Biochemist: An arginine on one target helix meets both chains of our antibody Fv, a phenylalanine from the heavy chain (HC) and a glutamate from the light (LC). The target is a BolA family transcriptional regulator from Acidobacteriota.

Target sequence: MTLKETVLTRLKETFPDAKMVLTDTTGTNDHWHLEIASDTFKGMSRVKQHQAIYKPLRDLIDSNQVHALKITTFTAENWPHG

Starting design: VH: EVQLQQSGPELVQPGASVKISCKTSGYTFTDFTMHWVKQSHGKSLEWIGGIFVANGHTSYKQSFKDKATLTVDKSSSTAYMELNSLTSEDSAVYYCATDDEFYWGQGTLVTVSA VL: DILLTQSPAILSVSPGERVSFSCRASQSVSHYLHWFQQRINGSPRLLIEYAKILASGIPSRFSGSGSGTDFTLTINSVESEDIADYYCQQSKKIVQTFGSGTKLEIK

This is the structural model for those sequences.
Amino acid sequence: MTLKETVLTRLKETFPDAKMVLTDTTGTNDHWHLEIASDTFKGMSRVKQHQAIYKPLRDLIDSNQVHALKITTFTAENWPHG
Amino acid sequence: EVQLQQSGPELVQPGASVKISCKTSGYTFTDFTMHWVKQSHGKSLEWIGGIFVANGHTSYKQSFKDKATLTVDKSSSTAYMELNSLTSEDSAVYYCATDDEFYWGQGTLVTVSA
Amino acid sequence: DILLTQSPAILSVSPGERVSFSCRASQSVSHYLHWFQQRINGSPRLLIEYAKILASGIPSRFSGSGSGTDFTLTINSVESEDIADYYCQQSKKIVQTFGSGTKLEIK
């Protein structure tokens, strides 16, 4: 499995209802932007949402397999990908 | 409550270096990238670079690669930017800001005397 | 780097008027365009993220529209507290860029 596939699989297991787009922002497979929407984010602060998303990915980040990860959370209503 | 508190203003001589601090509270420091932004008087905002706090990985705008150095101290939840070889062109207000630029520091004025 | 061109440089309006700010990108930034307000002596404040989404705590009189290269920030009824500089910013590329800004003045 590629790193991209690993990240998406783990997040889908954690957030089964999630809509997700994961973009390689540099083309070098190490700078990633995750856009994610899930009903589980309702009632959470932005900080709590980010914590919940980072948790299943911590080992990839700590081992420097993911050099940079930007996380943007959306509601279903604001999901920008058609 | 999230806060980004920057170190105070700096008056420095040309050729010197300055290190600006950005102390954070109210969130998990290692979960975010810290960005740095320059604003010269009467001019727009200019992105300098960012540091992914969890592992220290940095990205810089090309014009700042030899000017700025971004570091973090995880134990104090503090990000730093060092500016070297200062000239009058470096006189500006410098901001730290979190990912998505939701939270900004109050800014640090750097004045490089002639 | 992606160039963002804001127009006009200065908007001068009366309270209660509807105003629009323009931001045009030199290449497509998709929806990765954001709007900031900066009051005198203040830090930038996020108003609109991802072209259209109102940031937390921002009054509903602010709205954003557009995609690709042409973007608009709108204040549907300007208030005196809206006196500020307004900037667009793109995050499509890792090297982020800002527009030169539009100053809003109240007559």

Structural biologist: That is R46. Numbering runs sequentially along each chain, and residues without HC or LC are the target's. All structures and outcomes here are computed predictions, untested by experiment.

Biochemist: The first step pairs HC G26I with LC H31K. What happens?

Structural biologist: Predicted binding is weaker. HC G26 in CDR-H1 grazes V47, while LC H31 in CDR-L1 hydrogen-bonds to E35 and rests against P80 and H81. The variant cannot be placed reliably, so its contacts are unknown and neither mutation can take the blame alone.

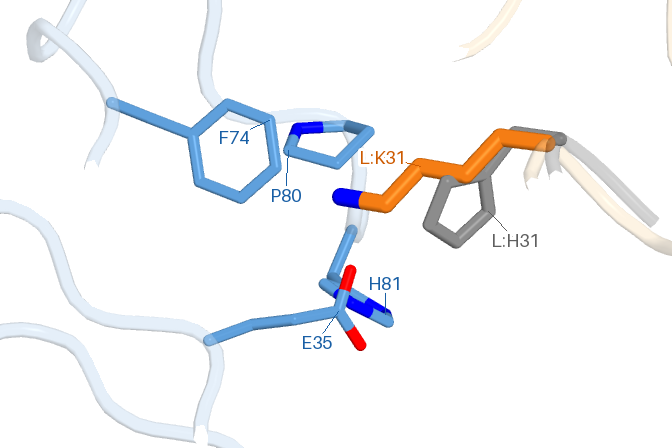
LC H31K laid onto the earlier pose near target E35, F74, P80 and H81, with the old side chain gray, the new one orange and target residues blue. These views use one predicted model apiece and draw its polar contacts as dashes; some don't hold up in repeat predictions, and the text doesn't count them.

Biochemist: What about HC N55T in CDR-H2?

Structural biologist: It outperforms the start in silico and is kept. The asparagine hydrogen-bonds to N64 and the H67 backbone. Threonine gives up the N64 bond, keeps the other and packs against H67, suggesting that a snug fit is worth more here than a second polar contact.

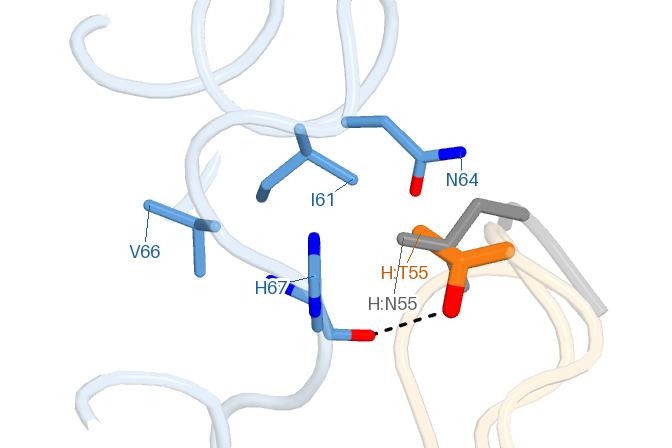
HC N55T beside target I61, N64, V66 and H67.

Biochemist: And HC T30N with HC D99I?

Structural biologist: Predicted binding is about the same, so neither is kept. HC position 30 loses its faint touch on R58. In CDR-H3, HC position 99 trades glancing contacts with L69 and K70 for packing against R46. Elsewhere, HC T28's hydrogen bond to Q51 becomes packing and LC I94 leaves T26, so gains and losses may cancel.

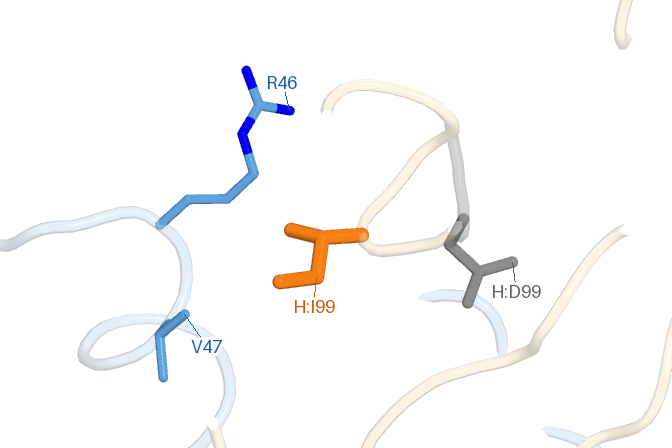
HC D99I near target R46 and V47, with the old binder laid onto the new pose.

Biochemist: How does LC Y50R in CDR-L2 fare?

Structural biologist: It roughly ties with the best design so far in silico, and tyrosine stays. Arginine still lies against T72 and F74, hydrogen-bonding to the T73 backbone instead of T72. It brings positive charge near R46, and LC H31 loses its E35 bond, but new packing elsewhere may compensate.

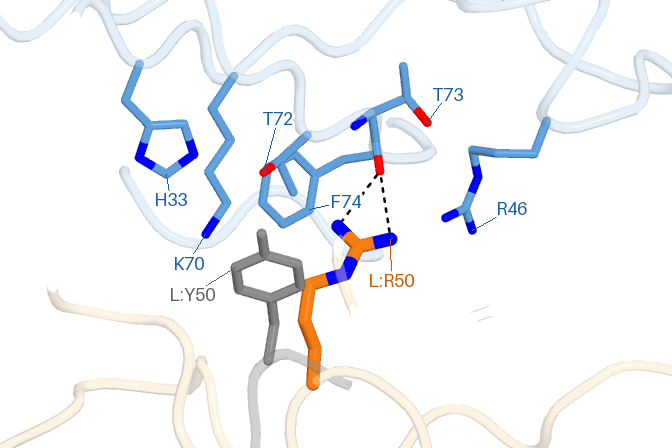
LC Y50R among target R46, T72, T73 and F74.

Biochemist: What does HC D99P do?

Structural biologist: The modelled interaction gets weaker. The aspartate's marginal contacts with L69 and K70 vanish, and LC I94 comes away from T25 and T26. Proline restricts the backbone, so it may reshape CDR-H3 unfavorably.

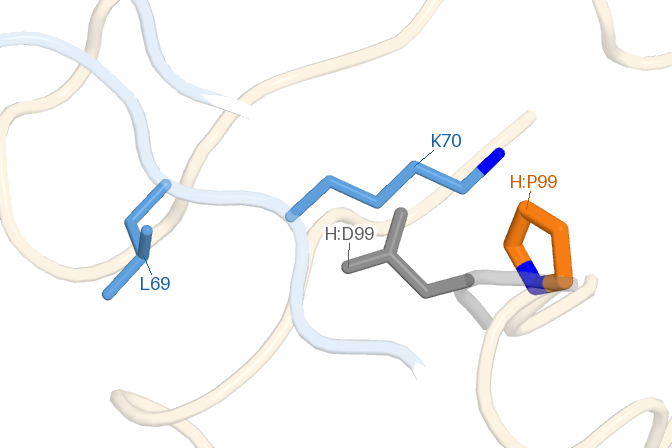
HC D99P near target L69 and K70.

Biochemist: And LC Q96E, in CDR-L3?

Structural biologist: This is a better predicted binder, and the mutation joins HC N55T. Glutamine has no stable target contact, whereas glutamate just reaches K70. Attraction between opposite charges is plausible, although no salt bridge appears. The gain comes despite LC H31 leaving H81 and LC I94 leaving T26.

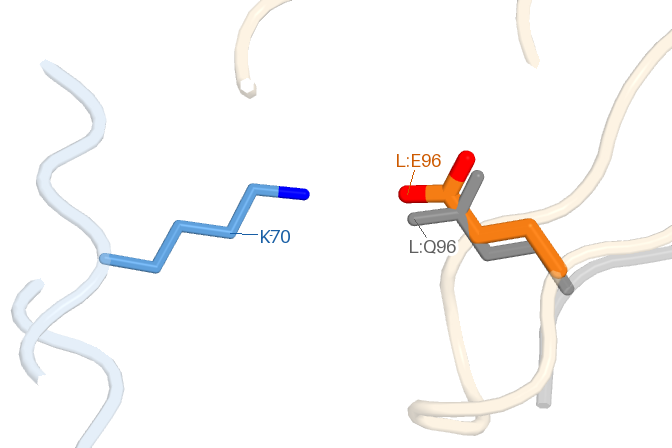
LC Q96E with target K70.

Biochemist: What comes of HC D31E in CDR-H1?

Structural biologist: Predicted binding holds level, so aspartate stays. Both acids form a salt bridge with R58 and lean on Y54. The longer glutamate adds contact with Q51, and its backbone hydrogen bond moves from Y54 to H50, while HC F52 loses its Y54 packing.

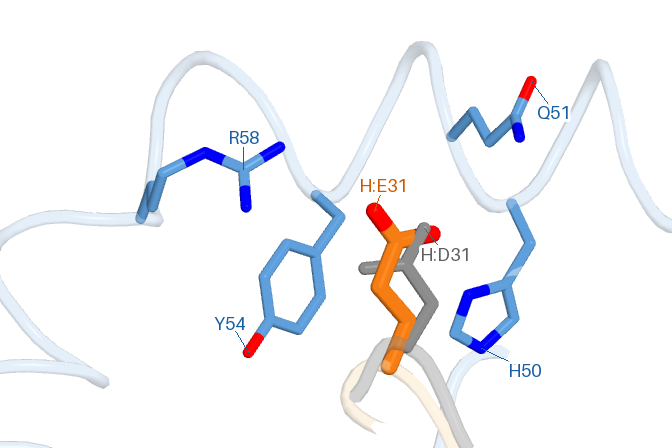
HC D31E beside target H50, Q51, Y54 and R58.

Biochemist: And next door, HC T30D?

Structural biologist: It underperforms in silico. Threonine and aspartate both merely brush R58, so the added charge gains no salt bridge. The contacts do not explain the decline.

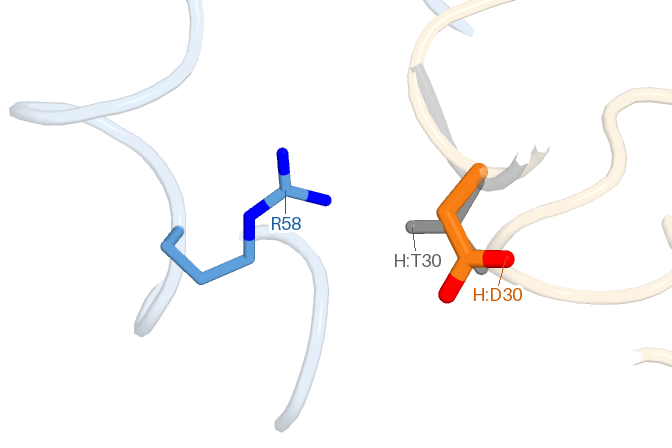
HC T30D with target R58.

Biochemist: Suppose HC F102V comes with LC S91I?

Structural biologist: The pair makes a poorer predicted binder. In CDR-H3, the phenylalanine lies against R46, which the smaller valine hardly reaches. LC position 91 in CDR-L3 skims K70 either way. Lost arginine packing is a reasonable suspect, but this step does not separate the mutations.

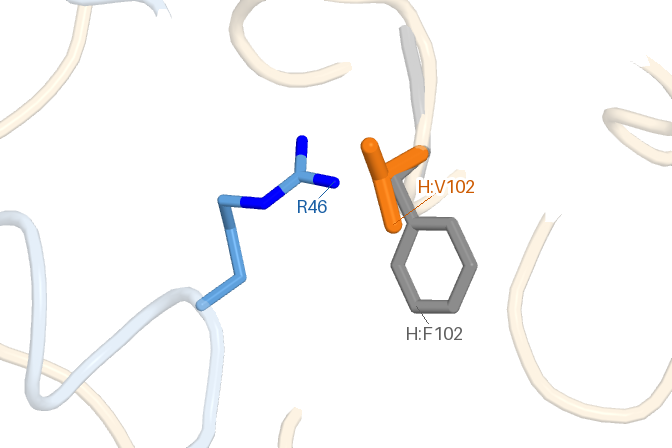
HC F102V with target R46.

Biochemist: What about HC F102L alone?

Structural biologist: Predicted binding is weaker. Leucine still packs against R46, and HC F32 gains contact with V47 while LC S91 gains a hydrogen bond to K70. Perhaps the aromatic ring suits arginine's flat, charged group better, though the contacts themselves show no loss.

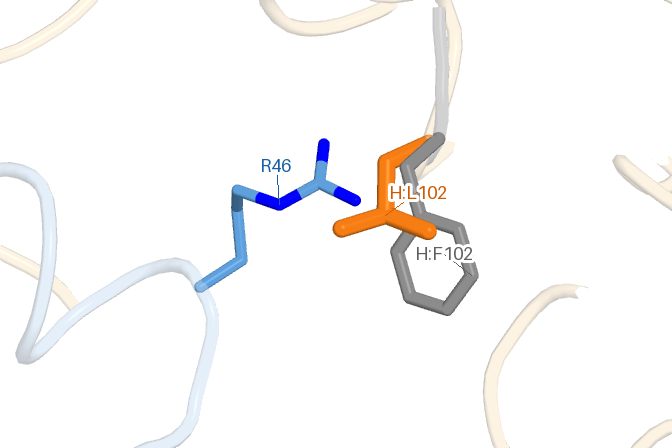
HC F102L with target R46.

Biochemist: And HC F102L together with LC H31R?

Structural biologist: That underperforms the best design so far in silico. Leucine again meets R46. The new LC arginine retains the histidine's contact with P80 but not its hydrogen bond to E35, and LC I94 leaves target H31. A positive side chain evidently need not pair with a nearby acid.

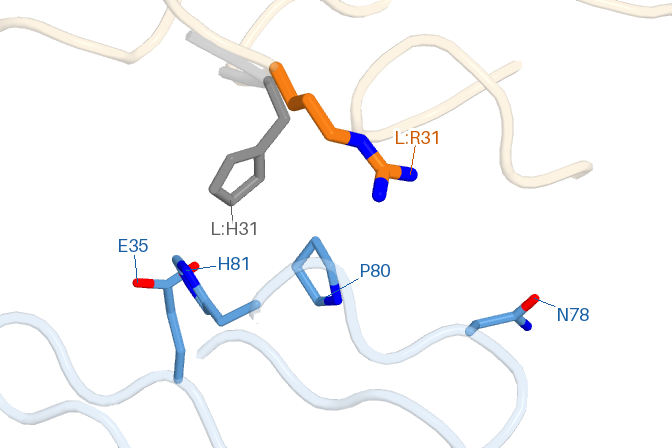
LC H31R near target E35, N78, P80 and H81.

Biochemist: How about HC F102L with LC A55I?

Structural biologist: The modelled interaction gets stronger, and both are carried forward. Leucine maintains the R46 packing, and the CDR-L2 isoleucine just touches R46, where alanine had no lasting contact. Since HC F102L alone did worse, LC A55I makes the difference in this pairing, possibly by filling space beside the arginine. Its effect without the leucine is unknown.

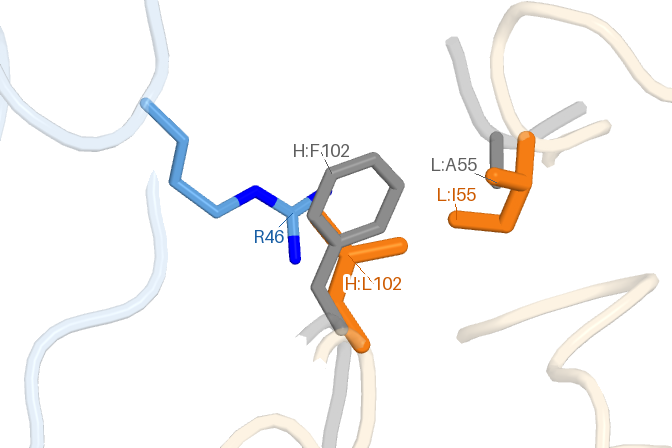
HC F102L and LC A55I around target R46.

Biochemist: What does HC D31E do on this background?

Structural biologist: Predicted binding is essentially unchanged, and it is not kept. Here aspartate only packs against Y54, without the R58 salt bridge. Glutamate preserves that packing and adds a backbone hydrogen bond to H50, but HC F52 again loses Y54, which may offset it.

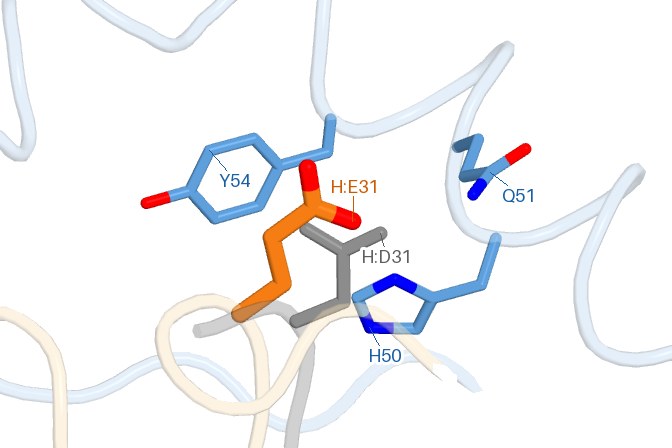
HC D31E beside target H50, Q51 and Y54.

Biochemist: And LC Y32K in CDR-L1?

Structural biologist: It is a comparable predicted binder, so tyrosine remains. The ring contacts H33 and E35, with a hydrogen bond to E35, whereas lysine bonds only to H33. New contacts from LC Y50 to H33 and a restored salt bridge from HC D31 to R58 may make up the difference.

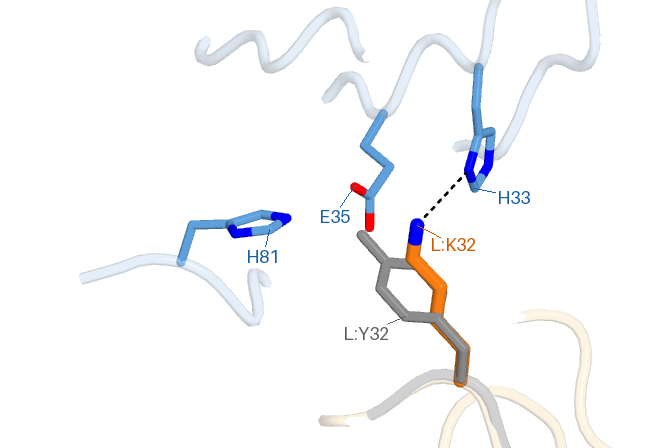
LC Y32K near target H33, E35 and H81.

Biochemist: What follows from HC Y27F in CDR-H1?

Structural biologist: The modelled interaction is about as strong, and the mutation is left out. Either ring rests on V47, so the hydroxyl seems dispensable. HC D31 regains its R58 salt bridge without evident benefit.

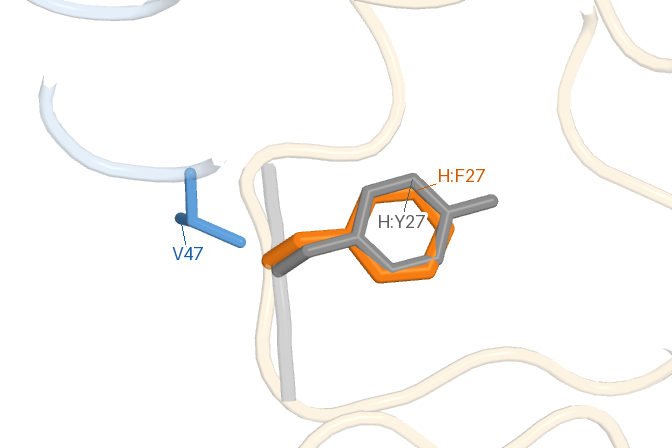
HC Y27F with target V47.

Biochemist: And HC S59F in CDR-H2?

Structural biologist: It performs much the same in silico, so serine stays. A hydrogen bond to target H31 becomes packing against that histidine, while LC I94 loses T25. It looks like an even trade.

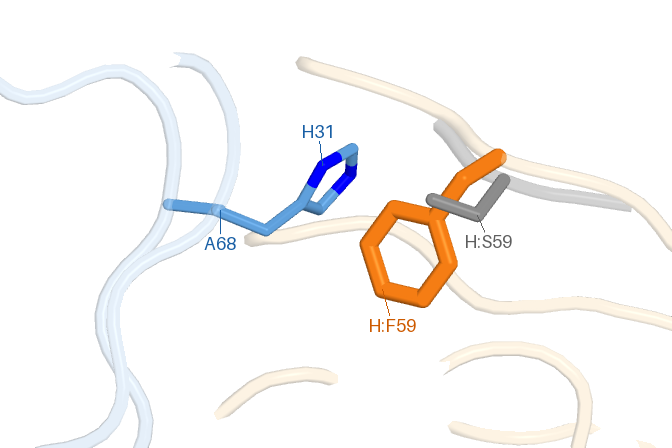
HC S59F near target H31 and A68.

Biochemist: How does HC F32M in CDR-H1 compare?

Structural biologist: Predicted binding hardly moves, and phenylalanine is retained. Methionine covers H50 as the ring does, suggesting that nonpolar bulk suffices. Extra packing from HC T55 to N64 and HC D99 to K70 brings no clear advantage.

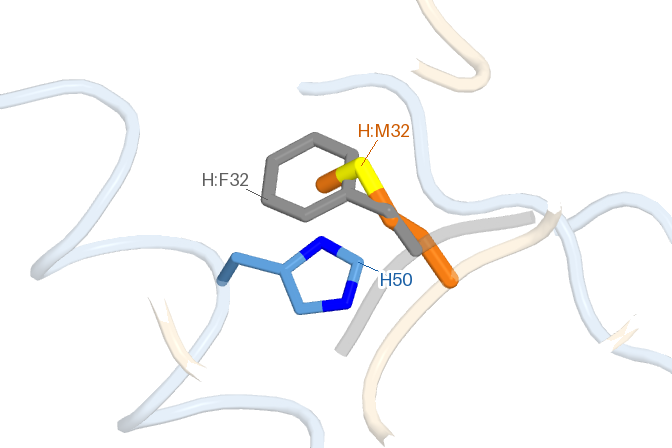
HC F32M with target H50.

Biochemist: Which design is best overall?

Structural biologist: The one carrying HC N55T, HC F102L, LC A55I and LC Q96E. It is a far better predicted binder than the start, with a confidently modelled interface.

Its sequence: VH: EVQLQQSGPELVQPGASVKISCKTSGYTFTDFTMHWVKQSHGKSLEWIGGIFVATGHTSYKQSFKDKATLTVDKSSSTAYMELNSLTSEDSAVYYCATDDELYWGQGTLVTVSA VL: DILLTQSPAILSVSPGERVSFSCRASQSVSHYLHWFQQRINGSPRLLIEYAKILISGIPSRFSGSGSGTDFTLTINSVESEDIADYYCQQSKKIVETFGSGTKLEIK

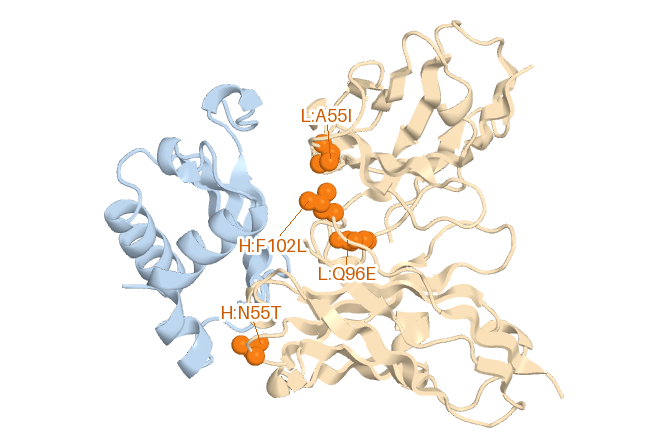
The whole final complex, with the target pale blue, the binder pale orange and side chains that differ from the start as orange spheres.

Biochemist: So what does this target want from a binder?

Structural biologist: The predictions favor surrounding R46 with acids and nonpolar side chains: salt bridges from HC D100 and framework residue LC E49, with HC L102 accompanied by LC I55. They also favor threonine at HC 55 against H67, and glutamate at LC 96 near K70.

Rings carry much of the remaining interface: HC F52 on Y54 and H67 through L69, HC H57 on target D30, H31 and H67, LC Y50 on T72 and F74, and LC H31 and LC Y32 at E35. There is latitude, since HC 27 accepts phenylalanine, HC 32 methionine, LC 32 lysine and LC 50 arginine, all without predicted gain.

The models disfavor proline at HC 99, aspartate at HC 30, and shrinking HC F102 without LC A55I. They also suggest keeping LC H31, although its lysine and arginine replacements appear only alongside other mutations.